# Substitutions in a nanobody against an Hpt domain protein

The surface covered by the nanobody was mostly helical, a patch of leucine and methionine side chains with polar and charged residues among and around them. It belonged to the target, an Hpt domain-containing protein from a Halieaceae bacterium. All structures and outcomes below were predicted by a structural model and, though plausible, were not verified by experiment.

Target sequence: MPLVRAELLGRLKSMQTTPLPIDFAALTELMGGNHDGVCSLLEMFVSELLADLTASTIAIEANDRTTLQQIAHRLKGTSANLTALMLSATASELEQSCKEADDPQLLASHQKMIEQGTRLREAIAHWLDSASPTNESETDLSS

Starting nanobody: EVQLVESGGGVVQPGGSLRLSCVASRIDTGDWIMAWYRQTPGNQRDWLATINHRGKTAYADSVKGRFTVSRDNAKNTVYLQMNSLRPEDTALYYCRDFVDGYWGQGTLVTVSS

Numbering ran sequentially along each chain, not by an antibody scheme. Residues not marked as the target's belonged to the nanobody.

1. The first mutant had phenylalanine in place of Arg54, a CDR2 residue that formed a salt bridge with target Glu48. Predicted binding was essentially unchanged, and the starting design remained the current lead. The ring rested against the same glutamate, suggesting that the charge pair was dispensable.

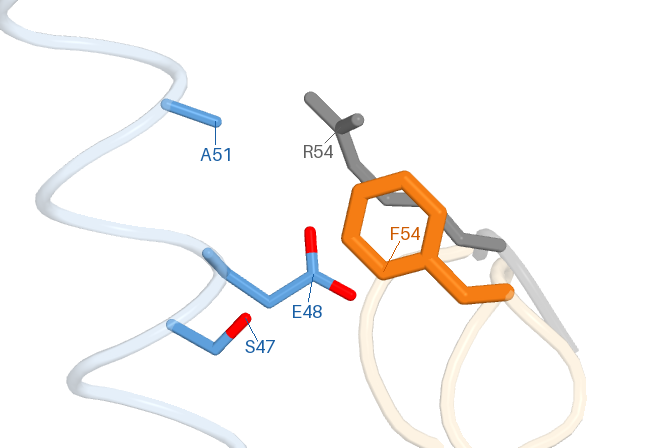
Phenylalanine (orange) in place of Arg54 (gray), with target Ser47, Glu48 and Ala51 (blue). Throughout, dashed lines are the polar contacts of just the one model drawn; the text counts only contacts that most of the models share.

2. Valine went in place of Ala58, which grazed target Ser40 and Met44 from CDR2. The substitution was predicted to be harmless but was not kept. Valine packed against both residues, a gain perhaps offset by lost contacts with target Glu48 and Asn81 elsewhere.

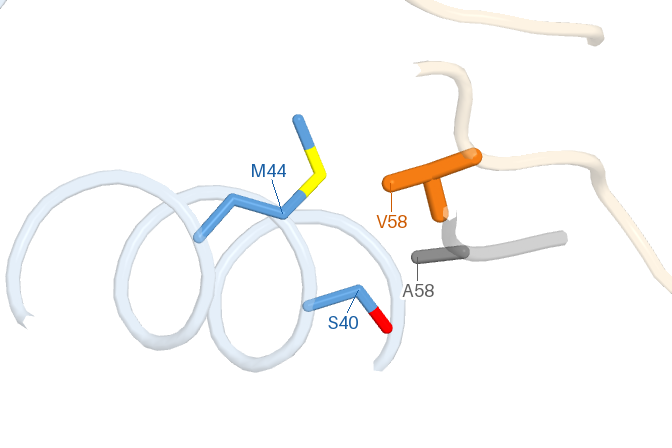
Valine in place of Ala58, with target Ser40 and Met44.

3. In CDR1, tyrosine was put in place of Trp32, which had no consistent contact with the target. Predicted binding was stronger, and this mutant became the current lead. The tyrosine hydrogen-bonded to target His73, and the nanobody shifted, bringing Ile33 against target Thr78, Thr50 against target Leu41 and Val99 against target Arg74. The new bond and the repacking probably outweighed the loss of Val99's backbone hydrogen bond to target Asn81.

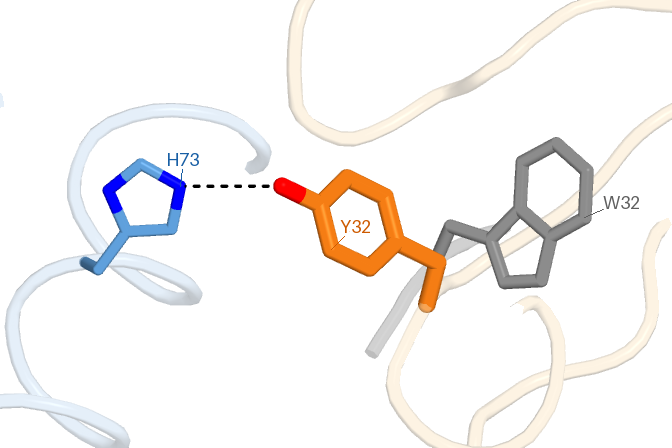
Tyrosine in place of Trp32, with target His73.

4. Methionine was tried in place of Tyr32, the hydrogen-bond partner of target His73. Predicted binding was far weaker, so tyrosine stayed. The mutant could not be placed reliably on the target, leaving its contacts unknown. Methionine lacks the ring and hydroxyl, on which this particular pose may have depended.

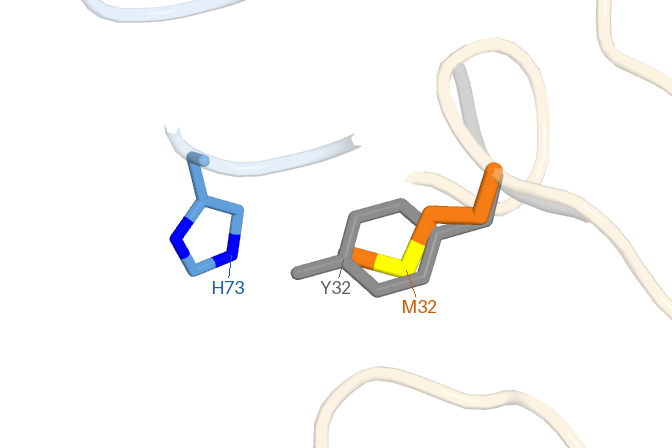
Methionine in place of Tyr32, overlaid on the earlier pose, with target His73.

5. One mutant combined tyrosine in place of Ile33, glycine in place of Thr57 and valine in place of Ala58. Ile33 had lain against target Arg74 and Thr78, while Ala58 touched target Met44 and Thr57 only brushed it. Predicted binding was improved, and all three substitutions entered the current lead. In a shifted pose, Tyr33 packed against target Leu41, Met44, Thr78 and Leu82, and its backbone hydrogen-bonded to target Asn81. Val58 met target Ser40 and Met44, Gly57 made no lasting contact, and Asp31 took over from Tyr32 in bonding to target His73. A large ring covering the hydrophobic patch was a plausible cause, but no single substitution could be credited.

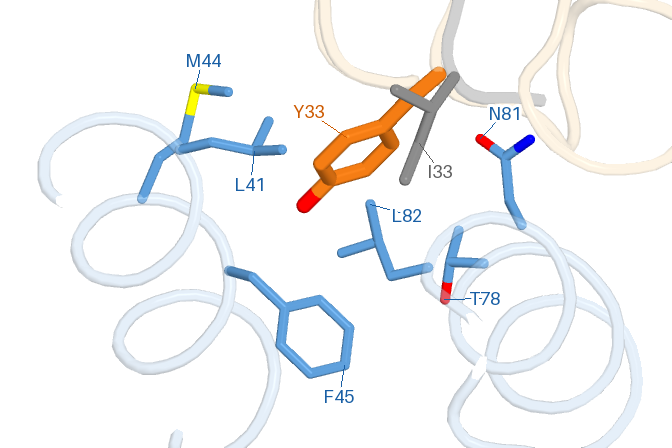
Tyrosine in place of Ile33, the old nanobody overlaid on the new pose, with target Leu41, Met44, Phe45, Thr78, Asn81 and Leu82.

6. CDR3 received tyrosine in place of Phe98, whose ring contacted target Leu30, Leu41 and Leu82. With predicted binding about the same, phenylalanine was retained. Tyrosine exchanged target Leu41 for target Asn81 and kept the other leucines, apparently an even trade.

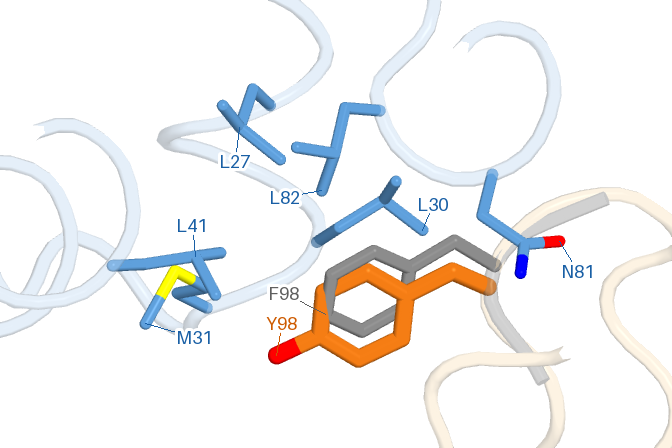
Tyrosine in place of Phe98, with target Leu27, Leu30, Met31, Leu41, Asn81 and Leu82.

7. Threonine was introduced in place of Tyr32, which by now leaned on target Asn81. Predicted binding hardly moved, and the current lead stood. Threonine only just reached that asparagine. The ring seemed to matter less in this pose, where Asp31 supplied the bond to target His73.

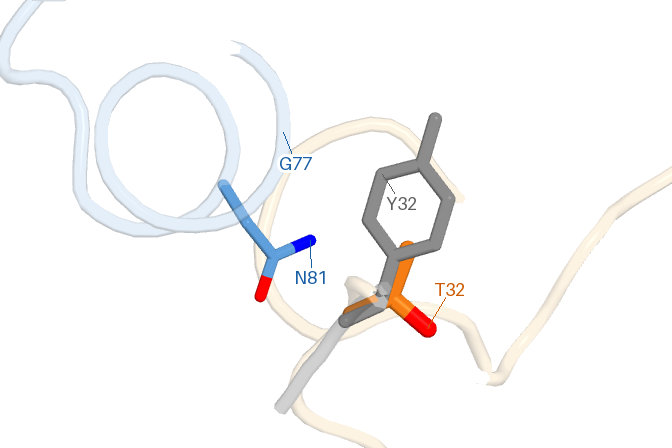
Threonine in place of Tyr32, with target Gly77 and Asn81.

8. The next mutant carried isoleucine in place of Arg54, which formed salt bridges with target Glu48 and Asp52 and lay near the like-charged target Arg74. It was predicted to be harmless, without benefit, and was set aside. Isoleucine skimmed target Glu48, to which Asn52 gained a hydrogen bond. That bond and the relief of repulsion may have balanced the lost salt bridges.

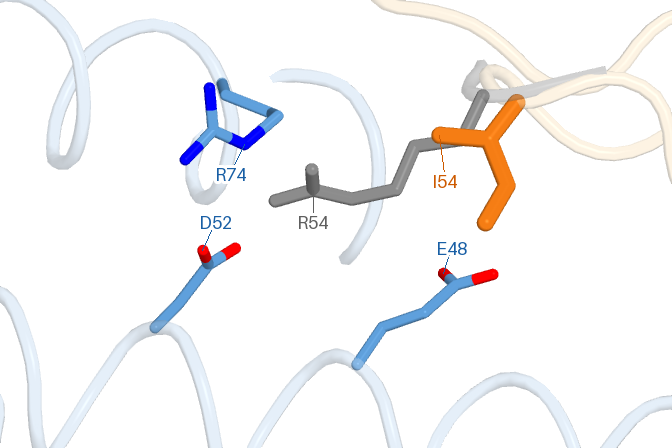
Isoleucine in place of Arg54, with target Glu48, Asp52 and Arg74.

9. Lysine went in place of Arg96, a CDR3 residue in marginal contact with target Leu30. This left predicted binding unchanged, and arginine stayed. Lysine found no regular partner, and contacts of Tyr32 with target Asn81 and His53 with target Thr78 lapsed. Position 96 probably contributed little in this pose.

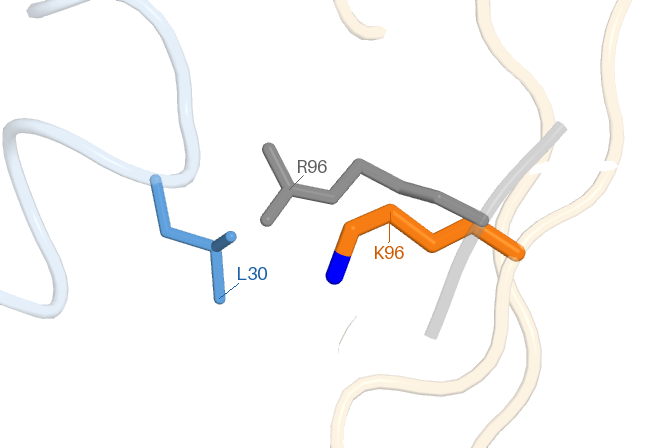
Lysine in place of Arg96, with target Leu30.

10. Arginine was tested in place of Tyr33, which sat against target Leu41, Met44, Thr78 and Leu82, its backbone bonded to target Asn81. Predicted binding was reduced, and the mutant was dropped. Arginine kept the leucine contacts and the backbone bond, adding a salt bridge to target Glu48 and hydrogen bonds to target Asn81 and the backbone of target Thr78. However, it no longer packed against target Met44 or Thr78, and Arg54 lost its bridge to target Glu48. The polar gains probably could not repay the lost packing and the cost of partly burying a charge.

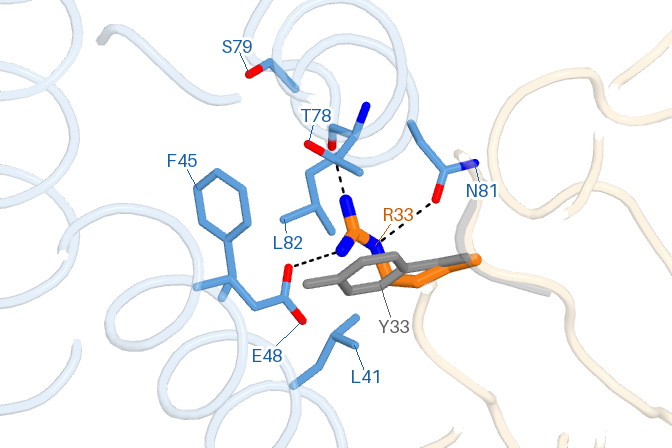
Arginine in place of Tyr33, with target Leu41, Phe45, Glu48, Thr78, Ser79, Asn81 and Leu82.

11. In CDR2, serine was put in place of Asn52, which rested on target Met44. The substitution was predicted to be helpful and joined the current lead. Serine kept that contact and hydrogen-bonded to target Glu48. Tyr33 also bonded to this glutamate, while Arg54 lost its salt bridge there. His53 gained a hydrogen bond to target Asp52, and Tyr32 reached target Gly77. The shorter side chain may have made room for this network to form.

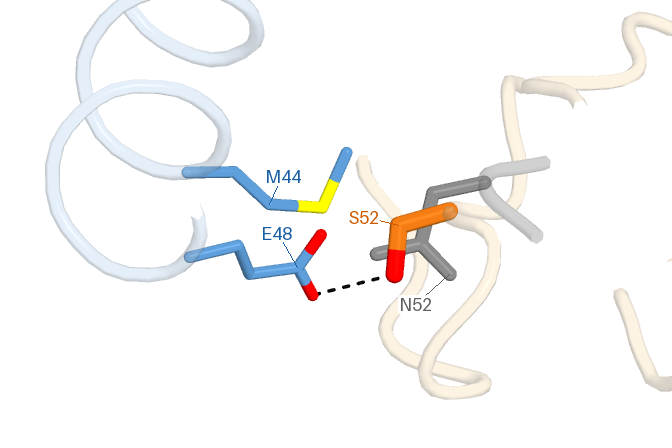
Serine in place of Asn52, with target Met44 and Glu48.

12. Isoleucine was tried in place of Phe98, then packed against target Met31, Leu41, Asn81 and Leu82. Weaker predicted binding followed, so phenylalanine stayed. Isoleucine made only glancing contacts with target Leu27, Leu30, Leu41, Asn81 and Leu82. Its branching next to the backbone may have suited this loop poorly.

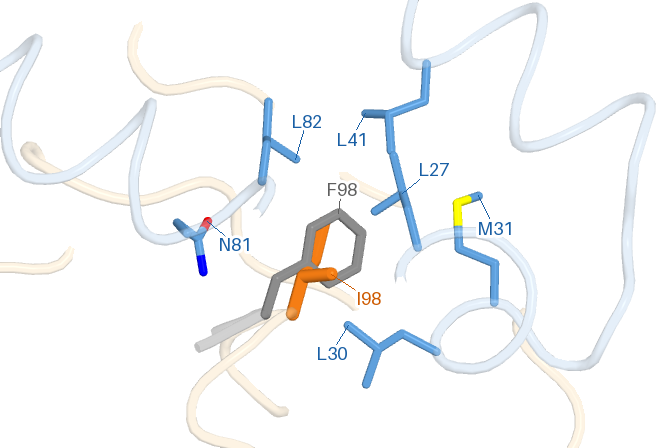
Isoleucine in place of Phe98, with target Leu27, Leu30, Met31, Leu41, Asn81 and Leu82.

13. Another mutant combined tyrosine in place of Asp31, leucine in place of Tyr33 and leucine in place of Lys56. Asp31 had bonded to target His73, and Lys56 had touched target Met44. Tyr33 had covered target Leu41, Met44, Phe45, Thr78 and Leu82 while bonding to target Glu48 and Asn81. Predicted binding was greatly reduced, and none was kept. Tyr31 lay against target His73 and Arg74 without the hydrogen bond, and Leu56 still met target Met44. Leu33 kept the backbone bond but reached only target Asn81 and Leu82. Losing the ring at 33 was a likely contributor, though its effect was not isolated.

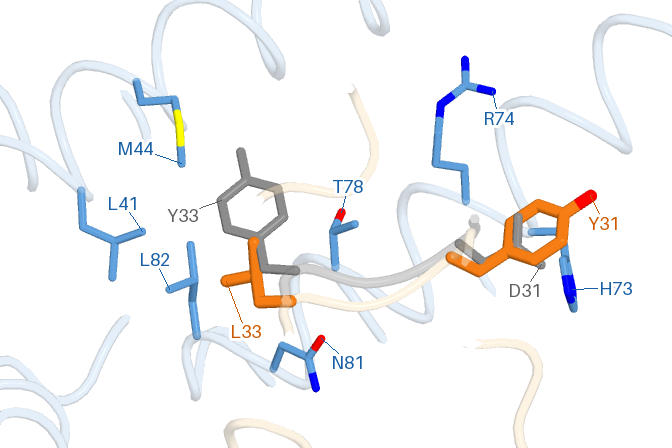
Leucine in place of Tyr33 and tyrosine in place of Asp31, with target Leu41, Met44, His73, Arg74, Thr78, Asn81 and Leu82.

14. Asparagine went in place of Phe98, the ring against target Met31, Leu41, Asn81 and Leu82. Predicted binding held steady, and the current lead was retained. Asparagine merely brushed target Asn81, while Asp31 gained packing against target His73 and Tyr32 lost it against target Asn81. The contacts did not explain why asparagine was tolerated and isoleucine was not, since both gave up the ring's packing.

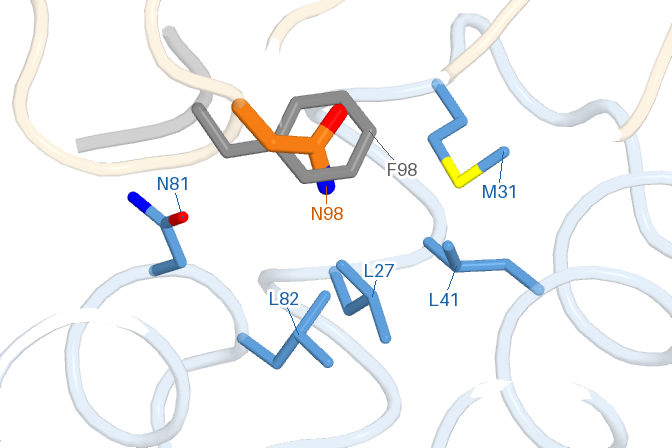
Asparagine in place of Phe98, with target Leu27, Met31, Leu41, Asn81 and Leu82.

15. Glutamate in place of Asp31, isoleucine in place of Tyr32 and tyrosine in place of Asp97 were tested together. Asp31 had bonded to target His73, Tyr32 had lain on target Gly77 and Asn81, and Asp97 had grazed that asparagine. The set was predicted to be harmless but was not adopted. Glu31 lightly touched target Arg74, Gly77 and Thr78, Ile32 skimmed target Gly77, Thr78 and Asn81, and Tyr97 just reached target Asn81, against which Phe98 no longer packed. These positions seemed tolerant, although opposing effects could have cancelled.

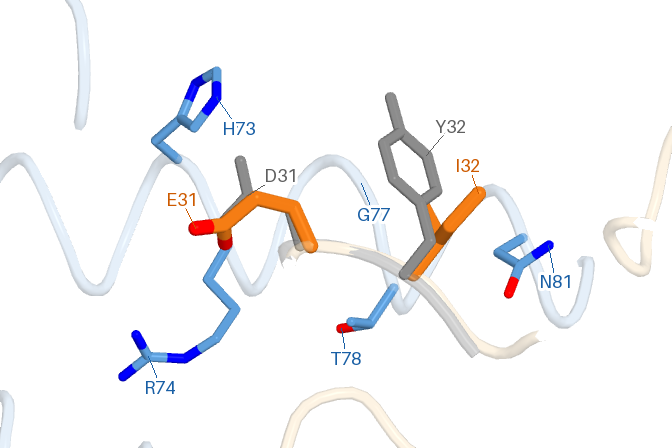
Glutamate in place of Asp31 and isoleucine in place of Tyr32, with target His73, Arg74, Gly77, Thr78 and Asn81.

The best design was mutant 11, carrying Tyr32, Tyr33, Ser52, Gly57 and Val58. Its interface was modelled with confidence, and its predicted binding was far stronger than that of the starting nanobody.

Final sequence: EVQLVESGGGVVQPGGSLRLSCVASRIDTGDYYMAWYRQTPGNQRDWLATISHRGKGVYADSVKGRFTVSRDNAKNTVYLQMNSLRPEDTALYYCRDFVDGYWGQGTLVTVSS

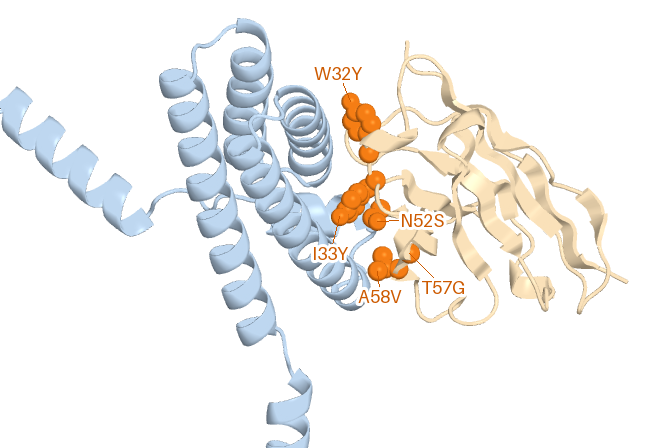
The whole final complex, with the target pale blue, the nanobody pale orange and the side chains that differ from the start as orange spheres.

Overall, the predictions favored tyrosine at position 33, with its ring over target Leu41, Met44, Phe45, Thr78 and Leu82 and its hydroxyl bonded to target Glu48. They also favored a small hydrogen-bonding residue, serine, at 52. Gly57 and Val58 accompanied Tyr33 without showing a benefit of their own. Framework residues completed the interface, with Tyr37 bonded to the backbone of target Leu30 and Trp47 against target Met31, Asn34 and Gly37, though neither was varied.

Tyrosine at 32 was favored early but became replaceable after the pose shifted again. Position 54 needed no salt bridge, and 98 accepted phenylalanine, tyrosine or asparagine. The predictions argued against arginine at 33, isoleucine at 98, methionine at 32 in the earlier pose, and the combination of Tyr31, Leu33 and Leu56.